Design review of an antibody Fv against the CDI system lipoprotein BcpO

The target was BcpO from Burkholderiaceae, whose residues carry no prefix below: MRNRLKQRCVVLALFALLAACQNVPPNAPPMPPPKPEMQPVLPNTFWVMGYWRWSGTQWTWIPGHLAPKP

The starting Fv, numbered sequentially along its heavy (H:) and light (L:) chains: VH: QVQLQQSGAELVRPGASVTLSCKASGYTYTGGVIHWVKQTPVHGLEWIGTILLYYGITAYNQKFKGKAILTAGKSSSTAYMELRSLTSEDSAVYYCTGDYGTHQYWGQGTLVTVSA VL: DVVMTQTPLSLPVSLGDQASISCRSSQSLLHSNGNTYLHWYLQKPGQSPNLLIYKVSGRYSGVPDRFSGSGSGTDFTLKISRVEAEDLGVYFCSQQVGVPITFGGGTKLEIK

This is the structural model for those sequences.
């Protein structure tokens, strides 16, 4: 019998980065709003947005980071 | 708990080089951004440069090119700054500071004294 | 380089006073991503600087609501509604919109 976890896809607004599906239980609390981050800027880089990940028991914030421009 | 721990005070002679360290603990390093900042009474706070711990990518203040060399050990989560050809103008407190997610952290500072 | 001009250099206060510190930049601190990269720091005696206000008006974690930041473009203000002893030290503004990152000259908040 299939687990009652629902898979939810996380879509990051800018690039659809990590449009990942997660196994989230049906009775989990709603995903919180995105956290405001420092979002530093540096030449020849772009910002990868932070997002919420389900840890198995709670929402955990995965911080954003700078990455080199392709 | 995220923390930046800097290496201890340095007393060095003119013309020598010194390497300062900044160990980042308690966070993932895919996004670790470490800035190095010099503080003196005369010039206040001056940005030296920035390193991305995971990628090893650097940006330098033009004023400090040739003076400072930034490197990182990503397996050790440690940023390094080499100060070369030391003079009395290099006597200062040096900070590392880093952005991570919603937080910004500062090391405790490293006093460098250049004395004949 | 973006020049950051901070006034006053020294700000003597009595506890409970309101304090106001000005920071002006030689060019706009608005980035194309929509953020304005003006930050405020407090350096207490014997300590490293600590972030108070980020991106003009965001209070950093653990910062009391008596601290507020405002401004836009090139003109920014930090206000402390009721100064407490723990607020004494040197305040710096900083722009981080581009490199080199630059800082204001500092404002020493002290008891008169």
């Amino acid at each position: 019998m299939r687990n009652r976890l629902k898979q939810r896809c996380v879509v990051l607004a800018l690039f659809a980065l990590l449009a990942a599906c997660q196994n989230v239980p049906p009775n989990a609390p709603p995903m919180p709003p995105p956290k405001p981050e420092m979002q530093p800027v540096l030449p020849n880089t772009f910002w990868v947005m932070g997002y919420w990940r389900w840890s198995g028991t709670q929402w955990t914030w995965i911080p954003g980071h700078l990455a080199p421009k392709p | 708990q995220v923390q930046l721990q800097q290496s201890g005070a340095e007393l060095v002679r003119p013309g020598a080089s010194v390497t300062l360290s900044c160990k980042a603990s308690g966070y993932t390093y895919t996004g670790g951004v470490i800035h190095w900042v010099k503080q003196t009474p005369v010039h206040g706070l001056e940005w030296i440069g920035t390193i991305l711990l995971y990628y090893g990518i650097t940006a330098y203040n033009q004023k400090f090119k040739g003076k400072a060399i930034l490197t990182a050990g990503k397996s050790s989560s440690t940023a390094y700054m080499e100060l070369r050809s030391l003079t009395s103008e290099d006597s200062a407190v040096y900070y590392c500071t880093g952005d991570y997610g919603t937080h910004q952290y500062w090391g405790q500072g490293t006093l460098v004294t250049v004395s004949a | 380089d973006v020049v950051m001009t901070q006034t006053p250099l020294s700000l003597p206060v009595s506890l409970g006073d309101q304090a106001s510190i000005s920071c002006r930049s030689s060019q706009s601190l608005l980035h194309s991503n929509g953020n304005t990269y003006l930050h405020w720091y407090l350096q207490k005696p014997g300590q490293s600087p600590n972030l108070l206000i980020y991106k003009v008006s965001g209070r950093y974690s653990g910062v009391p609501d008596r601290f507020s930041g405002s401004g836009s473009g090139t003109d920014f203000t930090l206000k402390i509604s009721r100064v407490e002893a723990e607020d004494l030290g040197v305040y710096f503004c900083s722009q981080q919109v581009g490199v080199p990152i630059t800082f204001g000259g500092g404002t020493k908040l002290e008891i008169k």

All structures and changes in binding described here were predicted by a computational model, not measured.

The first mutant was L:K55I. In CDR-L2, L:Lys55 lay against Met38 and hydrogen bonded to the backbone of Glu37 and Met38. Predicted binding was weaker, and the starting design remained the current lead. Isoleucine kept the Met38 contact but had no side-chain donor for the backbone carbonyls, which probably explained the loss.

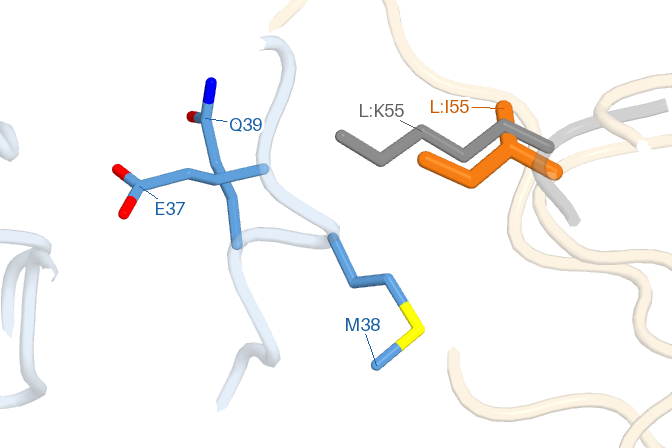
L:K55I near Glu37, Met38 and Gln39, with the old side chain gray, the new one orange and target residues blue. Here and below, any dashes link polar atoms that lie close in one sampled model; the description keeps to bonds found in a majority of the models.

H:L52T + H:G101D changed a CDR-H2 leucine resting on Leu66 and a CDR-H3 glycine whose backbone bonded to that of Met38. Predicted affinity held steady, and neither edit was kept. Both contacts survived. H:Asp101 added a hydrogen bond to Trp61 and touched Pro63, but its charge sat near the like charge of Glu37, so gains and costs may have cancelled.

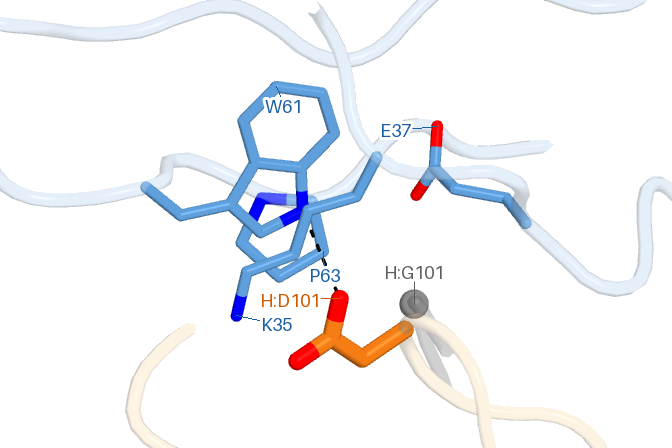
H:G101D with target Lys35, Glu37, Trp61 and Pro63.

H:Y55R replaced a CDR-H2 ring that covered Ala67 and Pro68. The mutant was a comparable predicted binder and was set aside. Arginine only grazed Pro68, suggesting that the ring's packing contributed little overall.

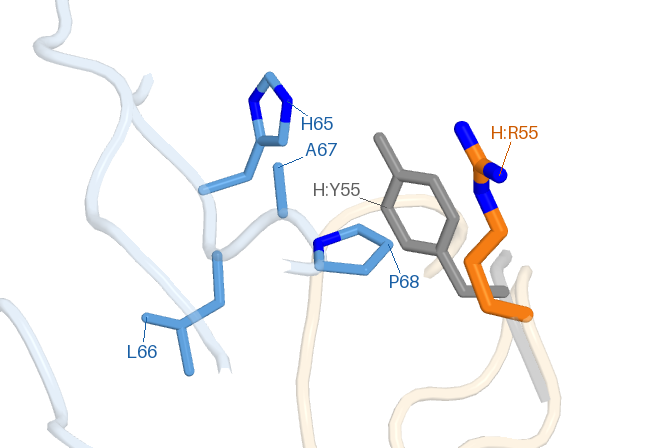
H:Y55R beside the target strand from His65 to Pro68.

H:Y100F removed the hydroxyl from the CDR-H3 tyrosine lying on Pro63. Predicted binding was essentially unchanged. Phenylalanine made no consistent target contact, so neither the hydroxyl nor close contact with Pro63 seemed essential.

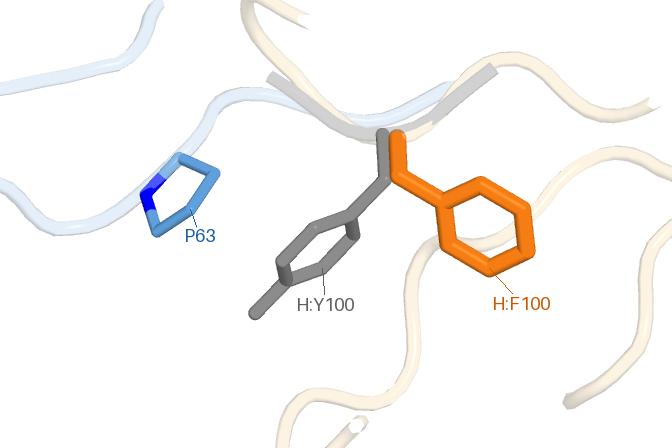
H:Y100F beside target Pro63.

H:Y55F made the same substitution at the tyrosine over Ala67 and Pro68. The modelled interface was no better or worse, and the starting design still led. Phenylalanine preserved both contacts, as expected if these nonpolar residues had little use for a hydroxyl.

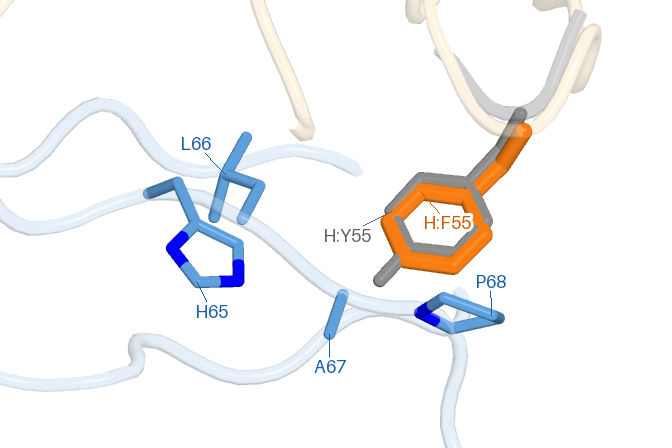
H:Y55F with target His65, Leu66, Ala67 and Pro68.

H:Y55N + L:Y54P altered that tyrosine again, along with a light-chain framework tyrosine touching Met38. Predicted affinity increased, and this mutant became the current lead. H:Asn55 scarcely reached Pro68, while L:Pro54 still met Met38. Nearby, H:Tyr54 gained a hydrogen bond to the Leu66 backbone, H:Val33 reached Pro40, and H:Thr102 reached Pro36. Removing two bulky rings may have let the Fv settle more closely, but neither edit could be credited alone.

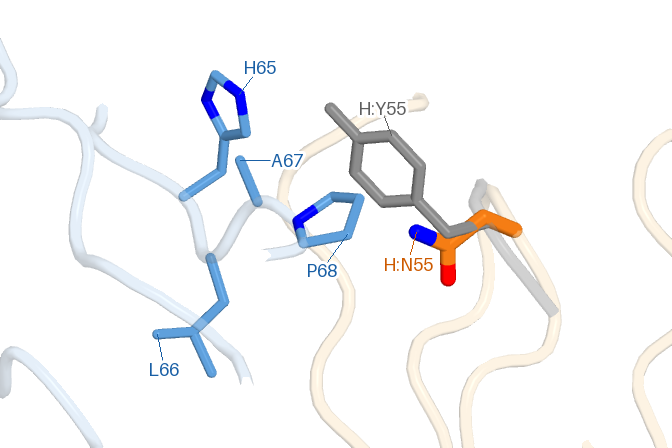
H:Y55N near target residues His65 through Pro68.

H:T50K changed a small CDR-H2 residue that sat against Leu42. The mutant was a far poorer predicted binder and was dropped. The model could not place it on the target with confidence, so its contacts were unknown. A long, charged side chain plausibly did not fit beside this hydrophobic leucine.

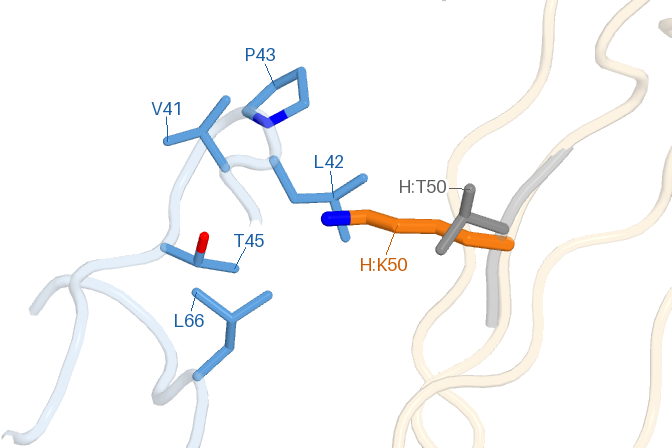
H:T50K laid onto the earlier design's pose, with target Val41, Leu42, Pro43, Thr45 and Leu66.

H:Y100W enlarged the ring lying on Pro63. Predicted affinity stayed level, leaving the current lead in place. Tryptophan kept that contact, while H:Ala59 lost Leu42 and H:Thr102 lost Pro36. There appeared to be room for a larger ring, but no reward for it.

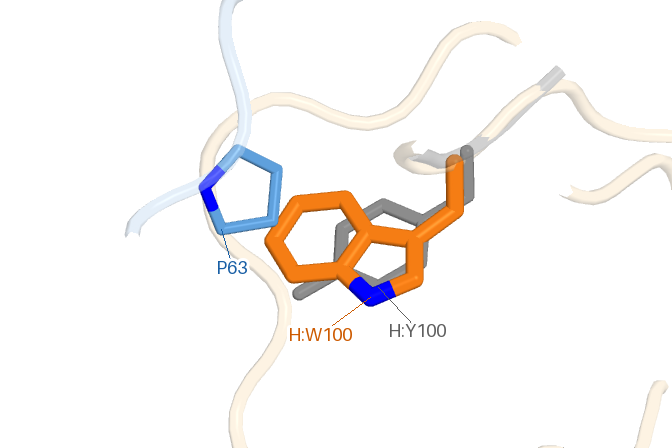
H:Y100W next to target Pro63.

H:I57L moved the branch point of a CDR-H2 side chain touching Pro68. Predicted binding was similar, and the edit was not retained. Leucine reached both Pro68 and Thr45, while H:Ala59 lost Leu42. Either aliphatic shape seemed to suit this site.

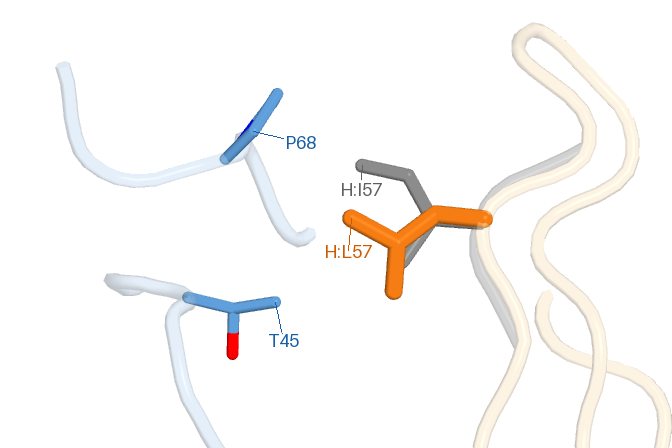
H:I57L with target Thr45 and Pro68.

H:Y54F + H:Y100D changed the CDR-H2 tyrosine that lay on His65 and bonded to the Leu66 backbone, together with the tyrosine on Pro63. The modelled interface deteriorated sharply, and the pair was rejected. H:Phe54 had no lasting contact, and H:Asp100 only brushed Pro63 and Gly64. H:Asp99 also lost Pro40, and H:Thr102 lost Pro36 and Glu37. These losses suggested a disturbed CDR-H3, though this mutant could not separate the two edits.

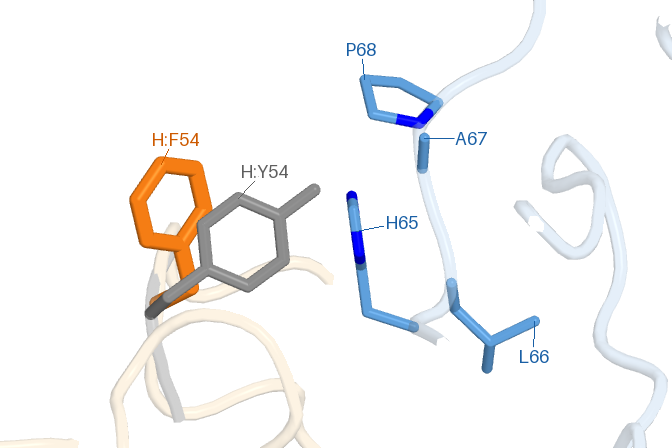
H:Y54F beside target His65, Leu66, Ala67 and Pro68.

H:Y54R + L:V97I paired another replacement of the tyrosine at His65 and Leu66 with a slight enlargement of a CDR-L3 valine that hardly reached Val41. Predicted affinity did not shift, and neither edit was adopted. H:Arg54 lacked the backbone bond and only skimmed His65, while L:Ile97 stayed marginal to Val41. L:His39 gained Met38 and H:Thr102 lost Pro36, changes that may have balanced out.

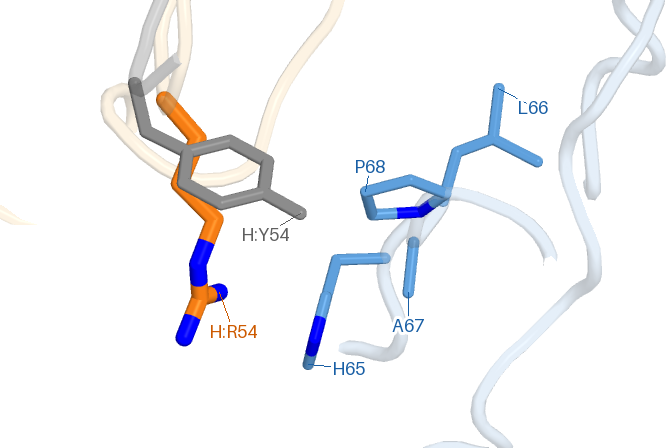
H:Y54R near the target strand from His65 to Pro68.

L:N35T shortened the CDR-L1 asparagine that hydrogen bonded to Gln39. This was an equivalent predicted binder, so the current lead stood. Threonine made no regular target contact. The lost bond was probably worth little, as is common when water can replace a polar partner.

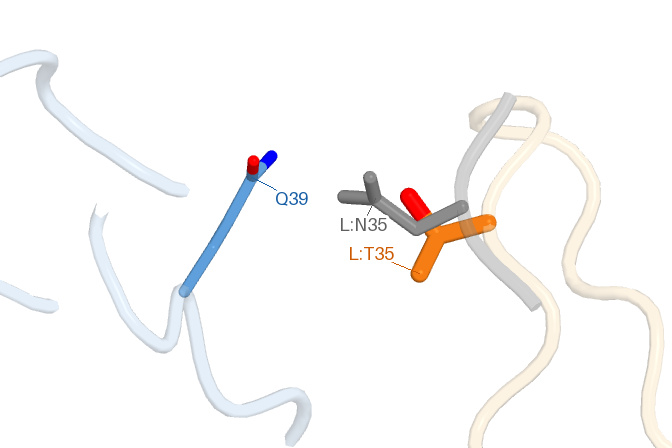
L:N35T beside target Gln39.

H:H103F + L:P54Y replaced a CDR-H3 histidine at the fringe of Met38 and restored tyrosine in place of the proline touching that same methionine. Predicted binding weakened, and both edits were discarded. The new residues met Met38 much as the old ones had, but H:Val33 and H:Asp99 lost Pro40, and H:Tyr54 lost its bond to Leu66. Two of those contacts had arrived with the proline, which hinted that it helped seat the Fv, although the phenylalanine could also have been responsible.

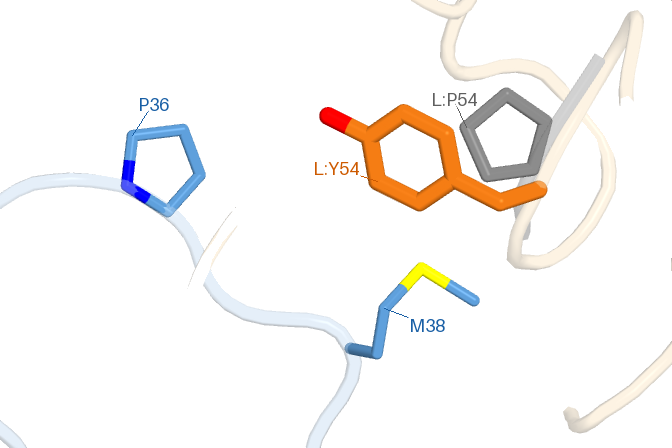
L:P54Y with target Pro36 and Met38.

H:Y100L exchanged the ring on Pro63 for an aliphatic side chain. The modelled interface was about as good as before, and tyrosine stayed. Leucine had no stable contact, but H:Tyr29 reached Pro63, and H:Gln104 and L:His39 reached Met38. An aromatic ring was apparently optional here, perhaps because other residues could compensate.

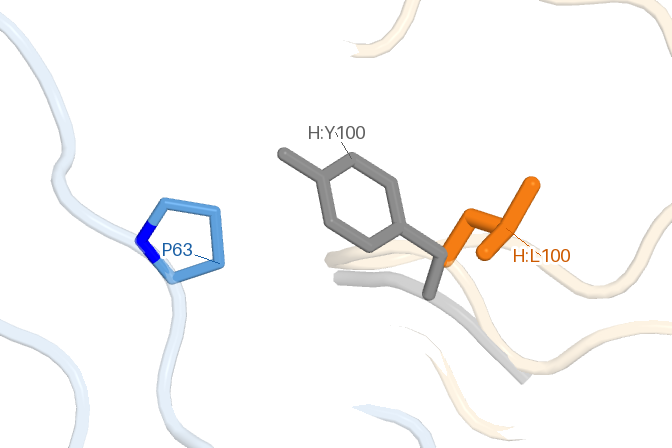
H:Y100L near target Pro63.

H:Y100E put a carboxylate in place of the same tyrosine on Pro63. Predicted affinity decreased, and the edit was dropped. Glutamate found no steady partner, H:Val33 traded Pro40 for Leu66, and H:Tyr54 lost its backbone bond. Since phenylalanine and leucine had given up Pro63 without penalty, the negative charge was the likelier cause.

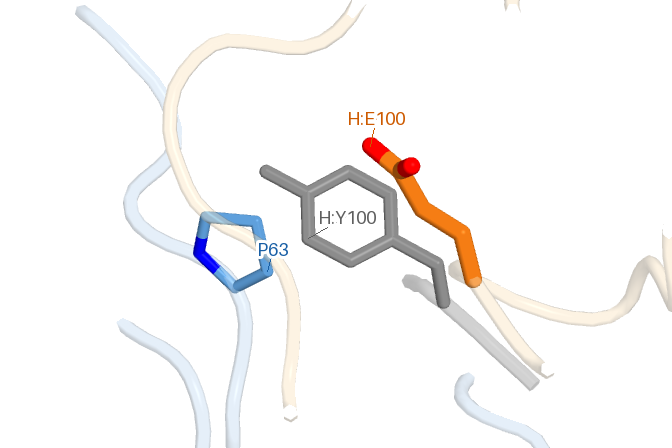
H:Y100E beside target Pro63.

H:Y54R on its own replaced the tyrosine that touched His65 and bonded to Leu66. Predicted binding matched that of the current lead, which was retained. Arginine lay along His65 without the backbone bond, and H:Thr102 lost Pro36. That bond therefore looked dispensable, at least with a long side chain still reaching His65.

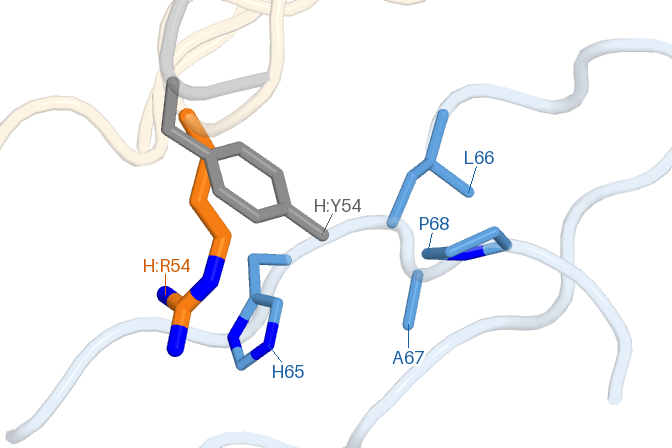
H:Y54R with target residues His65 through Pro68.

H:Y100D, now a single edit, replaced the ring on Pro63 with a short acid. Predicted binding was much weaker, and the mutant was rejected. Aspartate made only glancing contact with Pro63 and Gly64, while H:Val33 lost Pro40, H:Asp99 lost Met38, and H:Thr102 lost Pro36. This edit was thus enough to explain the earlier large drop with H:Y54F. A charge held close to the backbone, beside H:Asp99 and facing a nonpolar proline, may have unsettled the loop more than the longer glutamate did.

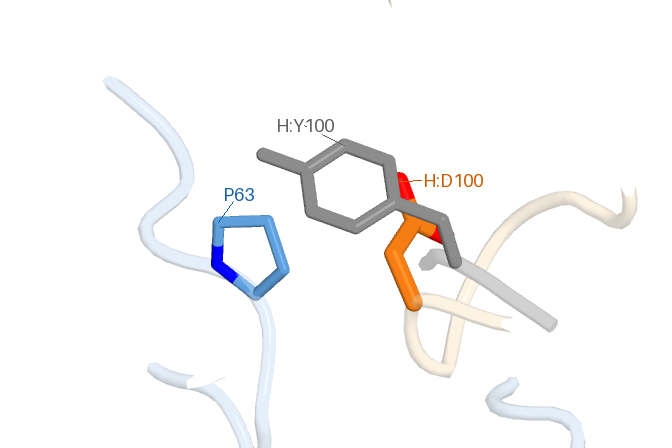
H:Y100D next to target Pro63.

H:G32L added a side chain to a CDR-H1 glycine that had no persistent target contact. The modelled interface improved, making this mutant the current lead. Leucine did not engage the target either. Instead, H:Tyr29 gained Ile62 and Pro63 and L:His39 gained Met38, while H:Ala59 lost Leu42 and H:Thr102 lost Pro36. The benefit was probably indirect, with a less flexible CDR-H1 presenting H:Tyr29 to the target.

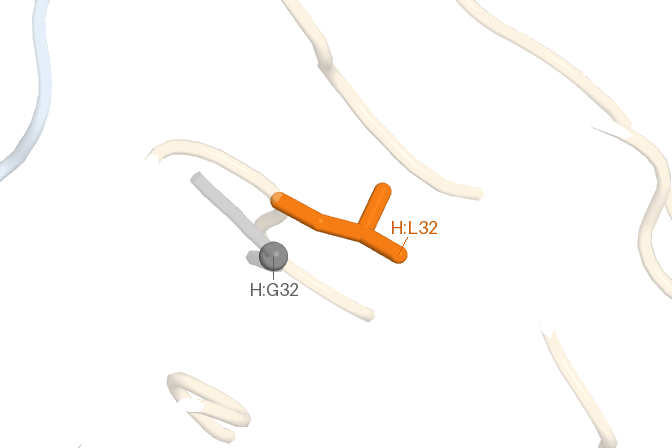
H:G32L, with no target residue close enough to be drawn.

That mutant was the best overall. It carried H:G32L + H:Y55N + L:Y54P, had a confidently modelled interface, and was a far better predicted binder than the starting design.

The final sequence was: VH: QVQLQQSGAELVRPGASVTLSCKASGYTYTGLVIHWVKQTPVHGLEWIGTILLYNGITAYNQKFKGKAILTAGKSSSTAYMELRSLTSEDSAVYYCTGDYGTHQYWGQGTLVTVSA VL: DVVMTQTPLSLPVSLGDQASISCRSSQSLLHSNGNTYLHWYLQKPGQSPNLLIPKVSGRYSGVPDRFSGSGSGTDFTLKISRVEAEDLGVYFCSQQVGVPITFGGGTKLEIK

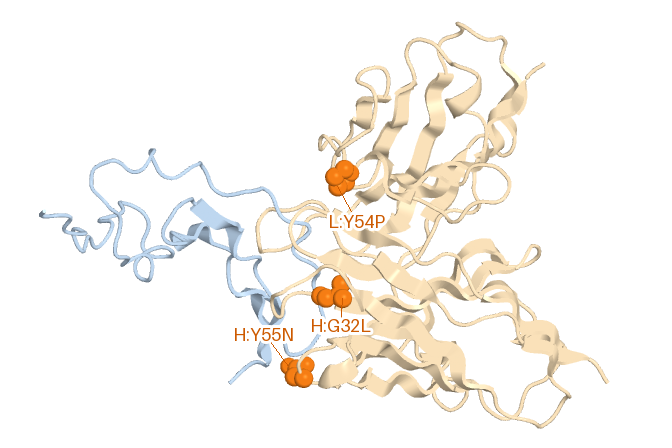
The whole final complex, with the target pale blue, the binder pale orange and side chains that differ from the start as orange spheres.

The predictions favored a binder that gripped the target loop from Lys35 to Pro43 through its backbone and nonpolar side chains. Met38 was central, surrounded by H:Asp99, L:His39, L:Leu51, L:Pro54 and L:Lys55. Backbone hydrogen bonds came from H:Gly101, L:Tyr37 and L:Lys55, and the last of these positions did better with a donor than with a purely hydrophobic side chain. H:Val33, L:His31 and L:Val99 covered Pro40, Val41 and Pro43. Beside Leu42, the small, neutral H:Thr50 was strongly preferred to lysine.

On the neighboring strands, H:Tyr29 hydrogen bonded to Arg53 and lay against it, Ile62 and Pro63, apparently helped by leucine at H:32. H:Leu52, H:Tyr54 and H:Ile57 met the stretch from His65 to Pro68, where several substitutions were tolerated. Position H:100 accepted aromatic or aliphatic side chains, and the smaller H:Asn55 and L:Pro54 were favored as a pair. The predictions argued against an acid at H:100, especially aspartate, a long charged residue at H:50, and giving up the backbone bonds of L:Lys55.